Scientist: The target is a DUF1492 domain-containing protein from Bacillota, possibly just one domain of it. The site is mostly helical, and the starting binder is a 66-residue minibinder with two helices.

Target: MSPKAFLNRAFYINQRINSKVEQIASLNALANKVTTTYSQAPASGSHNNHKMEDIIIKIVAMEEDINSDIDELLDIKAEIIGAINAVENEEHRTILEKRYLSLESWEDIAADMNYGVRNVFILHGKALKSFVKAMESLQ

Starting binder: MNERLKELLIQMFDLAEYFLDILKEEIEEKKEKGGDEDDPEIKRLERAAAKVEKYLEEHPELRERR

Folding the sequences together gives this model.
Amino acid sequence: MSPKAFLNRAFYINQRINSKVEQIASLNALANKVTTTYSQAPASGSHNNHKMEDIIIKIVAMEEDINSDIDELLDIKAEIIGAINAVENEEHRTILEKRYLSLESWEDIAADMNYGVRNVFILHGKALKSFVKAMESLQ
Amino acid sequence: MNERLKELLIQMFDLAEYFLDILKEEIEEKKEKGGDEDDPEIKRLERAAAKVEKYLEEHPELRERR
């Protein structure tokens, strides 16, 4: 996988994790409603226990997917850390760490580094070149 | 976000424990009323309970964080 493809993969996986967390939040809210309904009307409980079972199955499956995504993200981050540590320029290392390890927005990076966003984009372009060189050296 | 996921997982763990208790009570009630092991509803409830028990057993860290 190319160095640029690794960096893009990290962002994609992180977005996918966030989406699944919000889906779990929706399923938890549904589980609370189903549990409340069941406890108030046990005579119709057969219908409600099917709903709770379905919710638990979905949450279990989604947690497994999140754990798999986290493992993949950690593997990608471990490769990125190795290449970043080989980058000589300190500002290049800093922007790469903030963007690709901490997954900060461009606005947060600019604030943290006390730069304008345009200067952050320029520095990032230079940092990517250093990263590619460092990745090639680690072979 | 790690804290949000952790809170959601703990919350679901607590709901799953409560739901397992409900399933176990319903199974015992049906057996006391003359249901047998071949009753399709008892089999379905036991399958659901087994899945919930497996989930609880696989996540002991959530039990200890409460």
């Amino acid at each position: 996988m190319s160095p640029k493809a690794f960096l893009n993969r990290a962002f994609y996986i992180n977005q996918r994790i966030n989406s699944k967390v919000e889906q779990i939040a929706s399923l938890n809210a549904l589980a609370n409603k189903v549990t409340t309904t069941y406890s108030q009307a046990p005579a119709s409980g057969s219908h409600n226990n099917h709903k709770m079972e379905d919710i638990i199955i979905k949450i279990v499956a989604m947690e497994e997917d999140i754990n798999s995504d986290i493992d993949e993200l950690l593997d990608i981050k471990a490769e990125i850390i190795g290449a970043i540590n080989a980058v000589e320029n300190e500002e290049h290392r800093t922007i790469l760490e903030k963007r690709y390890l901490s997954l900060e927005s461009w606005e947060d990076i600019a604030a943290d580094m006390n730069y304008g966003v345009r200067n952050v984009f320029i520095l990032h372009g230079k940092a990517l070149k250093s990263f590619v060189k460092a990745m090639e050296s680690l072979q | 976000m790690n804290e949000r996921l952790k809170e959601l997982l703990i919350q679901m763990f607590d709901l799953a424990e409560y739901f397992l208790d409900i399933l176990k009570e319903e199974i015992e009630e049906k057996k006391e009323k003359g249901g047998d092991e071949d009753d399709p509803e008892i089999k379905r409830l036991e399958r659901a309970a087994a899945k919930v028990e497996k989930y609880l057993e696989e996540h002991p860290e959530l039990r200890e964080r409460r």

Colleague: The binder's first helix runs along target residues from V21 to Y38 and from N49 to I66, while its second faces H50, E53, I56 and V60 of the target. All structures and binding changes here are computed, not measured at the bench. Each variant is compared with the template, the best design so far.

Scientist: Take L9F, I22E, E41D and R44A in the binder. L9 packs against target E63, I22 against target Y38, E41 grazes target S46, and R44 bonds to target N49, H50 and E53.

Colleague: Predicted affinity decreases, and no reliable pose emerges. Alanine cannot supply arginine's polar bonds, and glutamate puts charge at a greasy contact, so either may contribute.

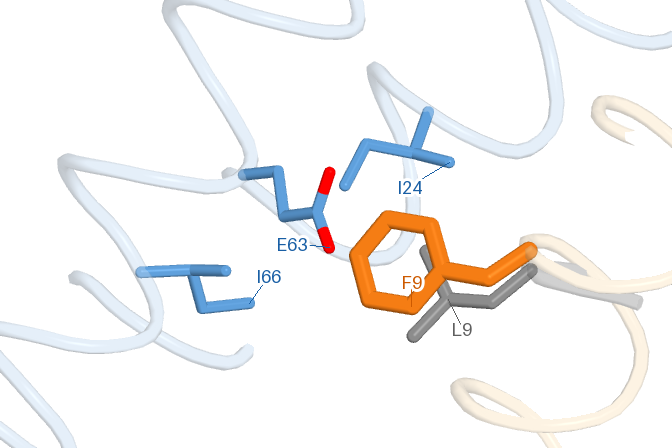
L9F with target I24, E63 and I66; in close-ups the old side chain is gray, the new one orange and the target blue. Each close-up shows one of several predicted models, with close polar atoms joined by dashes; only those that persist from model to model count as bonds in the text.

Scientist: What about L8F, L9P, L15A and K51A? L8 rests on target I24 and A25, L9 on target E63, and L15 on target A31 and N32; K51 hardly reaches the target.

Colleague: Predicted binding is greatly reduced, with no dependable placement. Proline likely disrupts the first helix, though the other substitutions may share the blame.

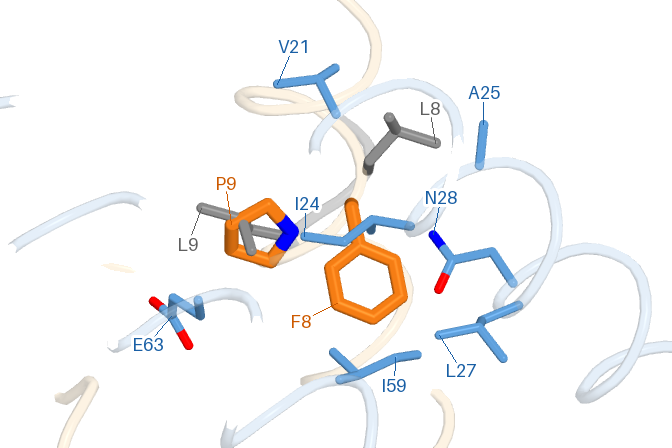
L8F and L9P with target I24, A25, N28 and E63.

Scientist: And M1Q, Y18K, E41V and R44I? M1 touches target V21 and Y18 target T35, E41 is marginal, and R44 holds its polar network.

Colleague: These are predicted to weaken binding sharply, and the pose is uncertain. Losing hydrophobic contacts and polar bonds together may be too much.

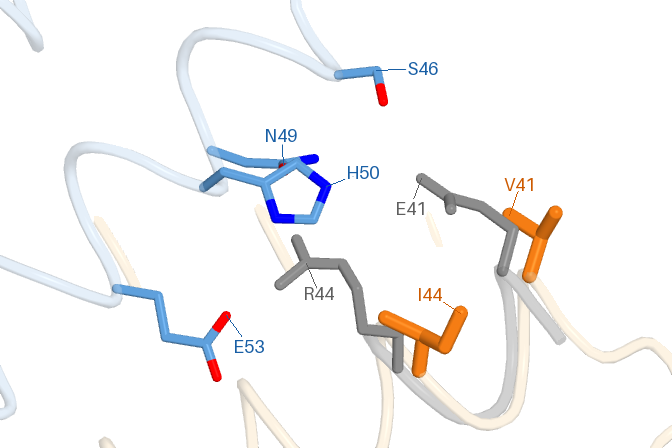
R44I and E41V with target S46, N49, H50 and E53.

Scientist: Consider I22F, E26R, R44S and K51E. I22 and E26 meet target Y38, E26 also bonds to target N49, and R44 pairs with target E53, which K51 brushes.

Colleague: Predicted affinity decreases. Without a trustworthy pose, there are no contacts to show which substitution matters.

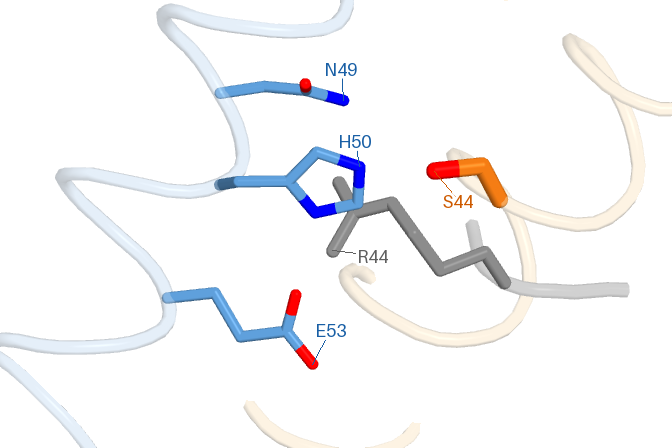
R44S with target N49, H50 and E53.

Scientist: How about L5Q, M12A, E41H and Y55L? L5 contacts target V21 and I66, M12 target I56 and I59, and Y55 target V60; E41 is peripheral.

Colleague: The set is predicted to diminish binding and gives no credible pose. It plausibly leaves the target's hydrophobic residues with too little cover.

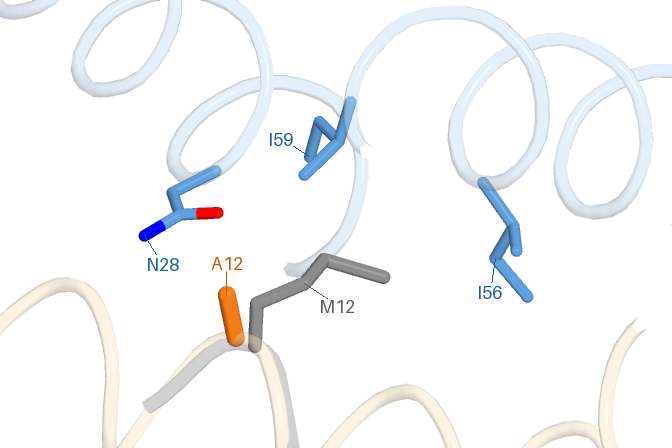
M12A with target N28, I56 and I59.

Scientist: Then F19N, I22L, L45E and Y55Q? F19 lies against target N49, M52, E53 and I56, I22 against target Y38, and Y55 against target V60; L45 skims target N49.

Colleague: Predicted affinity decreases steeply, and the placement is unresolved. Trading two aromatic rings for amides probably sacrifices packing.

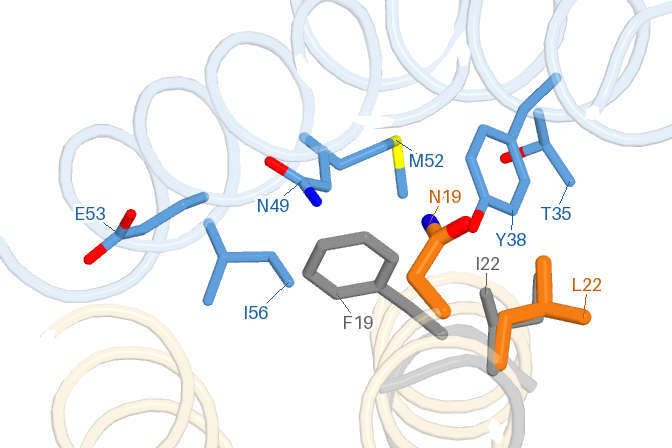
F19N and I22L with target Y38, M52 and I56.

Scientist: What does A48Q do alone? A48, in the second helix, touches target E53.

Colleague: It is predicted to boost binding greatly, and this variant becomes the template. Glutamine keeps the contact and adds a hydrogen bond to target E53, probably because its amide can reach the carboxylate. Elsewhere, binder F19 gains target T35, while binder R44 loses target H50 and binder H59 loses its bond to target E63, so the gain may reflect more than one bond.

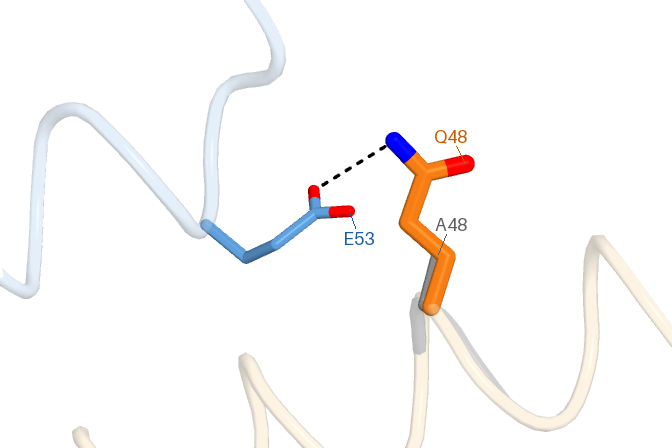
A48Q with target E53.

Scientist: And F19Y alone? F19 now sits among target T35, Y38 and M52.

Colleague: Predicted binding is much reduced. Tyrosine touches the same three residues, so the contacts don't explain it. Perhaps its hydroxyl is costly to bury there.

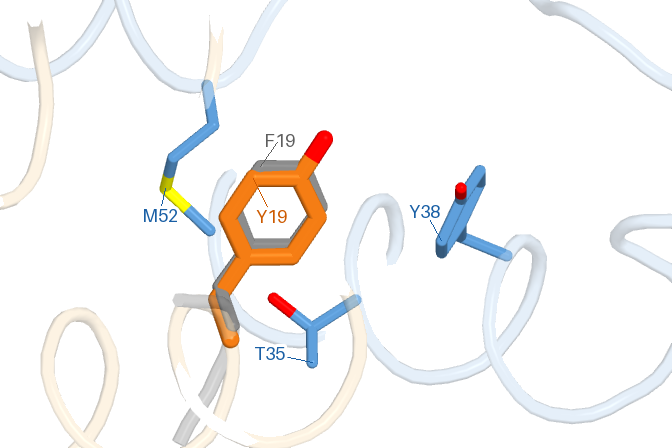
F19Y with target T35, Y38 and M52.

Scientist: Take L5V, Y18R, F19E and Y55M. L5 meets target V21 and I66, Y18 target T35, F19 that same trio, and Y55 target I56 and V60.

Colleague: Predicted affinity decreases markedly, with no convincing pose. All three aromatic contacts are replaced, and a charge at 19 likely suits its largely nonpolar neighbors poorly.

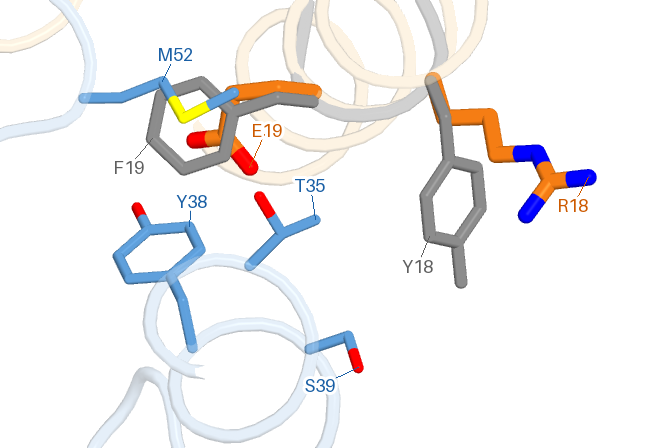
F19E and Y18R with target T35, Y38 and M52.

Scientist: What of L9N, Q11I, F19I and I22V? L9 touches target E63, Q11 grazes target N28, F19 occupies its niche, and I22 contacts target Y38 and S39.

Colleague: They are predicted to weaken binding severely. The binder docks differently: its N9 bonds to target N14, I11 meets target I80, Y100 and F131, I19 meets target P3, K4 and L7, and V22 has no steady partner. The smaller side chains may no longer anchor the original site.

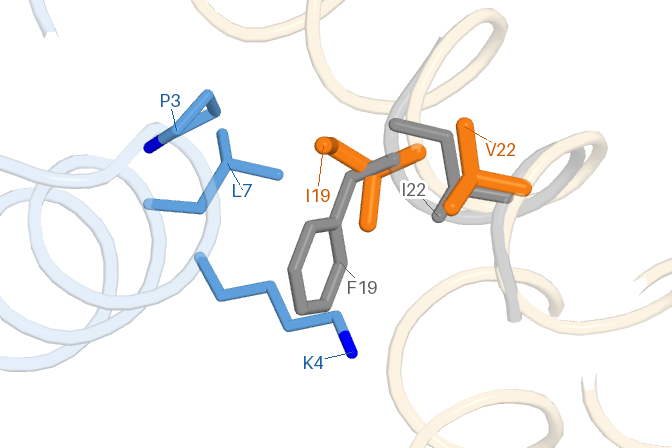
F19I and I22V with target P3, K4 and L7.

Scientist: Now M12F, E17D, I22L and R44D. M12 contacts target A31, M52, I56 and I59, and I22 target Y38 and S39. Neither E17 nor, in this template, R44 has a steady partner.

Colleague: Predicted binding is improved, and all four carry forward. F12 adds target I55, suggesting that the ring fills this hydrophobic patch better. L22 keeps the same partners, D17 has none, and D44 bonds to target N49. Binder R47 and K51 gain salt bridges to target E53 as Q48 loses its hydrogen bond there. No substitution can take sole credit.

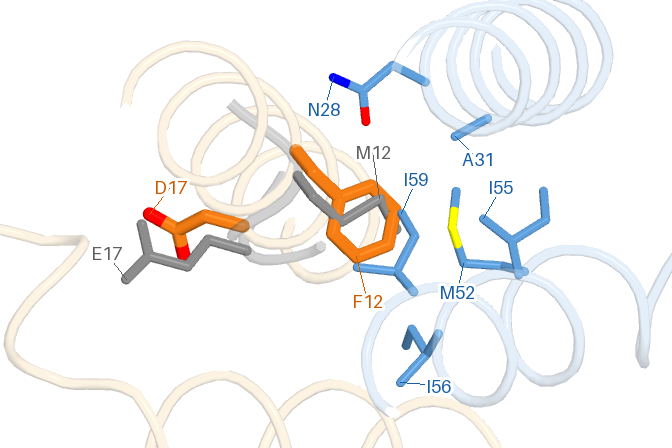
M12F and E17D with target A31, M52, I55, I56 and I59.

Scientist: And N2H, Q11E, L15I and K51V? N2 just reaches target I70 and Q11 target N28. L15 lies on target A31, N32 and T35, and K51 pairs with target E53.

Colleague: Predicted affinity increases, making this the template. H2 packs against target I70, E11 hydrogen-bonds to target N28, and I15 trades target T35 for N28. V51 still touches target E53 without the salt bridge, and binder R47 gains a bond to the backbone of target N49. Together, the closer contacts probably outweigh the lost charge pair.

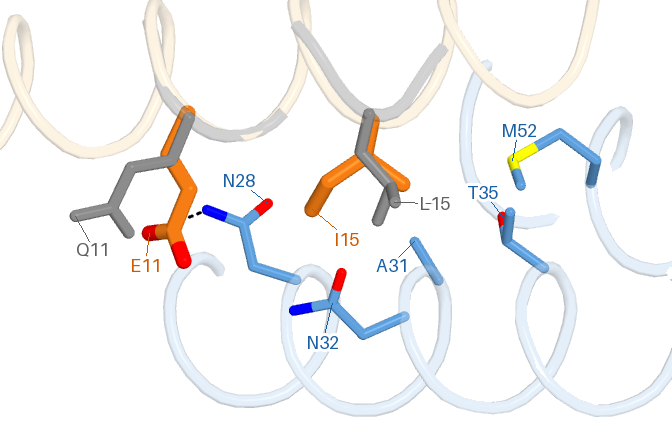
L15I and Q11E with target N28, A31, N32 and T35.

Scientist: What about E26D alone? E26 hydrogen-bonds to target Y38.

Colleague: Predicted binding is essentially unchanged, so the template keeps E26. Aspartate retains the bond and also packs against the tyrosine, suggesting that either acid serves.

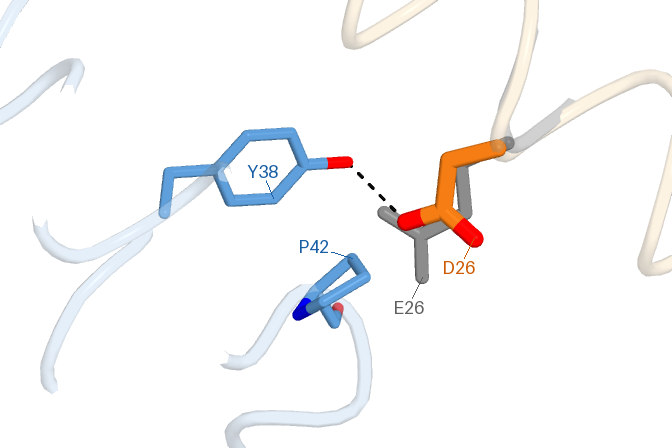
E26D with target Y38 and P42.

Scientist: Consider E11R, E26L, E41R and V51A. E11, E26 and E41 bond to target N28, Y38 and S44 respectively, and V51 touches target E53.

Colleague: These are predicted to diminish binding substantially. The pose shifts, L26 only brushes target I59, and the other three have no steady contact. Removing three hydrogen-bonding acids likely loosens the binder's alignment.

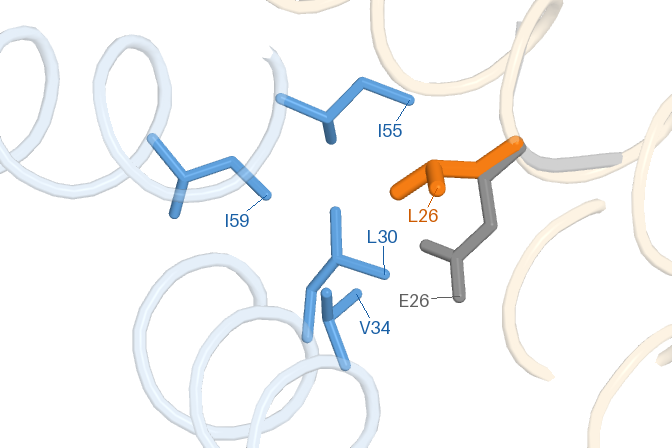
E26L with target L30, V34, I55 and I59.

Scientist: Then Y18T, K33A, G35M and R47K? Y18 touches target T35, K33 and G35 have no steady partners, and R47 engages target N49, H50 and E53.

Colleague: Predicted affinity stays about level, and the template stands. T18 still meets target T35, while A33, M35 and K47 make no steady contact. New contacts, including binder F19 with target V34 and binder D44 with target H50, may offset the losses.

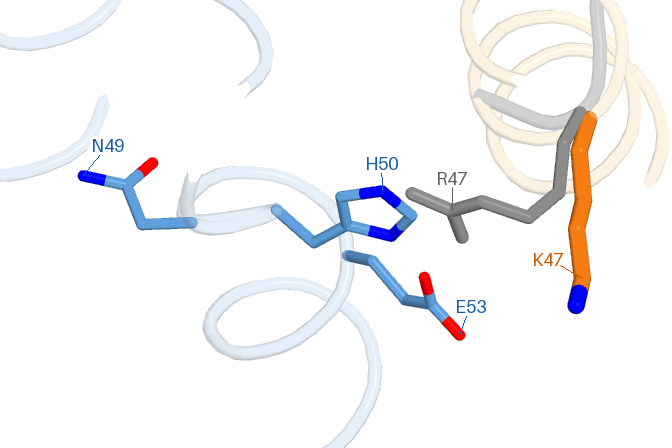
R47K with target N49, H50 and E53.

Scientist: How do I15Y, L23Y, E26W and R47E fare? I15 contacts target N28, A31 and N32, L23 and E26 meet target Y38, and R47 pairs with target E53.

Colleague: Predicted binding is heavily reduced, and the pose moves. Y15 keeps its partners, Y23 grazes target M52 and E53, W26 meets target Y38 and H47, and E47 makes no steady contact. Binder L8 and L9 lose contacts too. The bulky rings may displace the helix, and target E53 may repel the new acid.

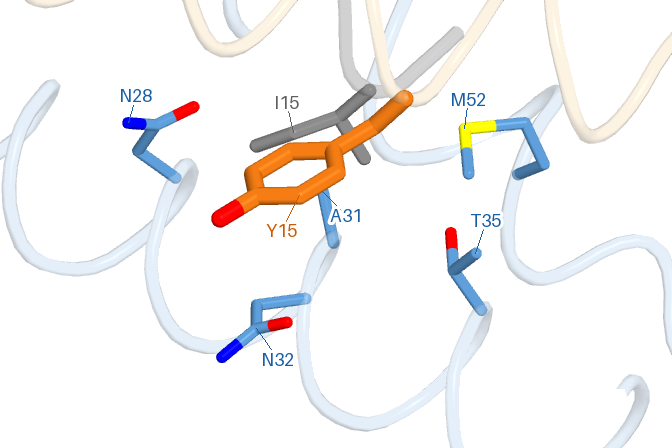
I15Y with target N28, A31 and N32.

Scientist: And E11Y, F12W, I15R and R47H? E11 and I15 meet target N28, F12 covers the hydrophobic patch around target I55, and R47 pairs with target E53.

Colleague: Predicted affinity decreases drastically, with no reliable pose. Three larger side chains close together may overcrowd the interface.

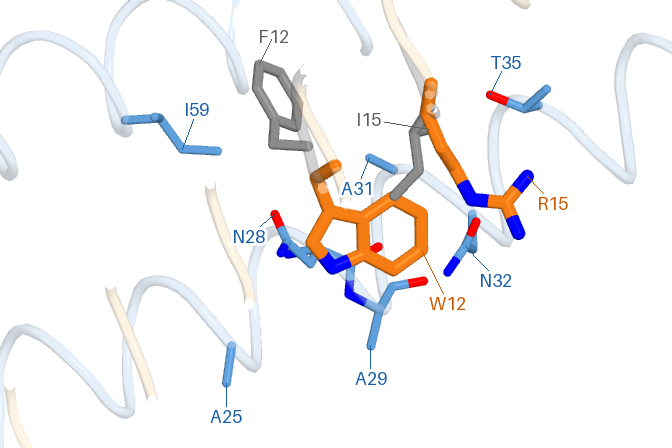
F12W and I15R with target N28, A31, N32 and I59.

Scientist: Which design is best overall?

Colleague: The one carrying N2H, Q11E, M12F, L15I, E17D, I22L, R44D, A48Q and K51V. Its modelled interface is confident, and its predicted binding is far stronger than at the start.

Final binder: MHERLKELLIEFFDIADYFLDLLKEEIEEKKEKGGDEDDPEIKDLERQAAVVEKYLEEHPELRERR

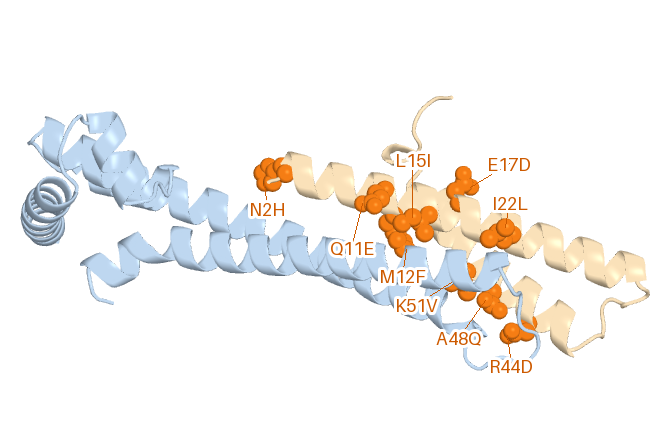
The final complex, with the target pale blue, the binder pale orange and side chains that differ from the start as orange spheres.

Scientist: So what does this target want from a binder?

Colleague: The predictions favor a hydrophobic stripe along the first helix: leucines at 5 and 8 against target I66 and V21, phenylalanine at 12 against target M52, I55, I56 and I59, aliphatic residues at 15 and 22, and phenylalanine at 19 beside target T35, Y38 and M52. On the second helix, V52 and Y55 cover target I56 and V60.

Around that stripe, they favor acids at 11, 26 and 44, facing target N28, Y38 and N49, and glutamine at 48 near target N49 and E53. That glutamine is the only isolated gain, although its bond to target E53 does not persist.

They disfavor even an added hydroxyl at 19. Less certainly, since these substitutions come in groups, they argue against proline in the first helix, small or polar replacements in the stripe, bulky residues at 15, and stripping away the hydrogen-bonding acids.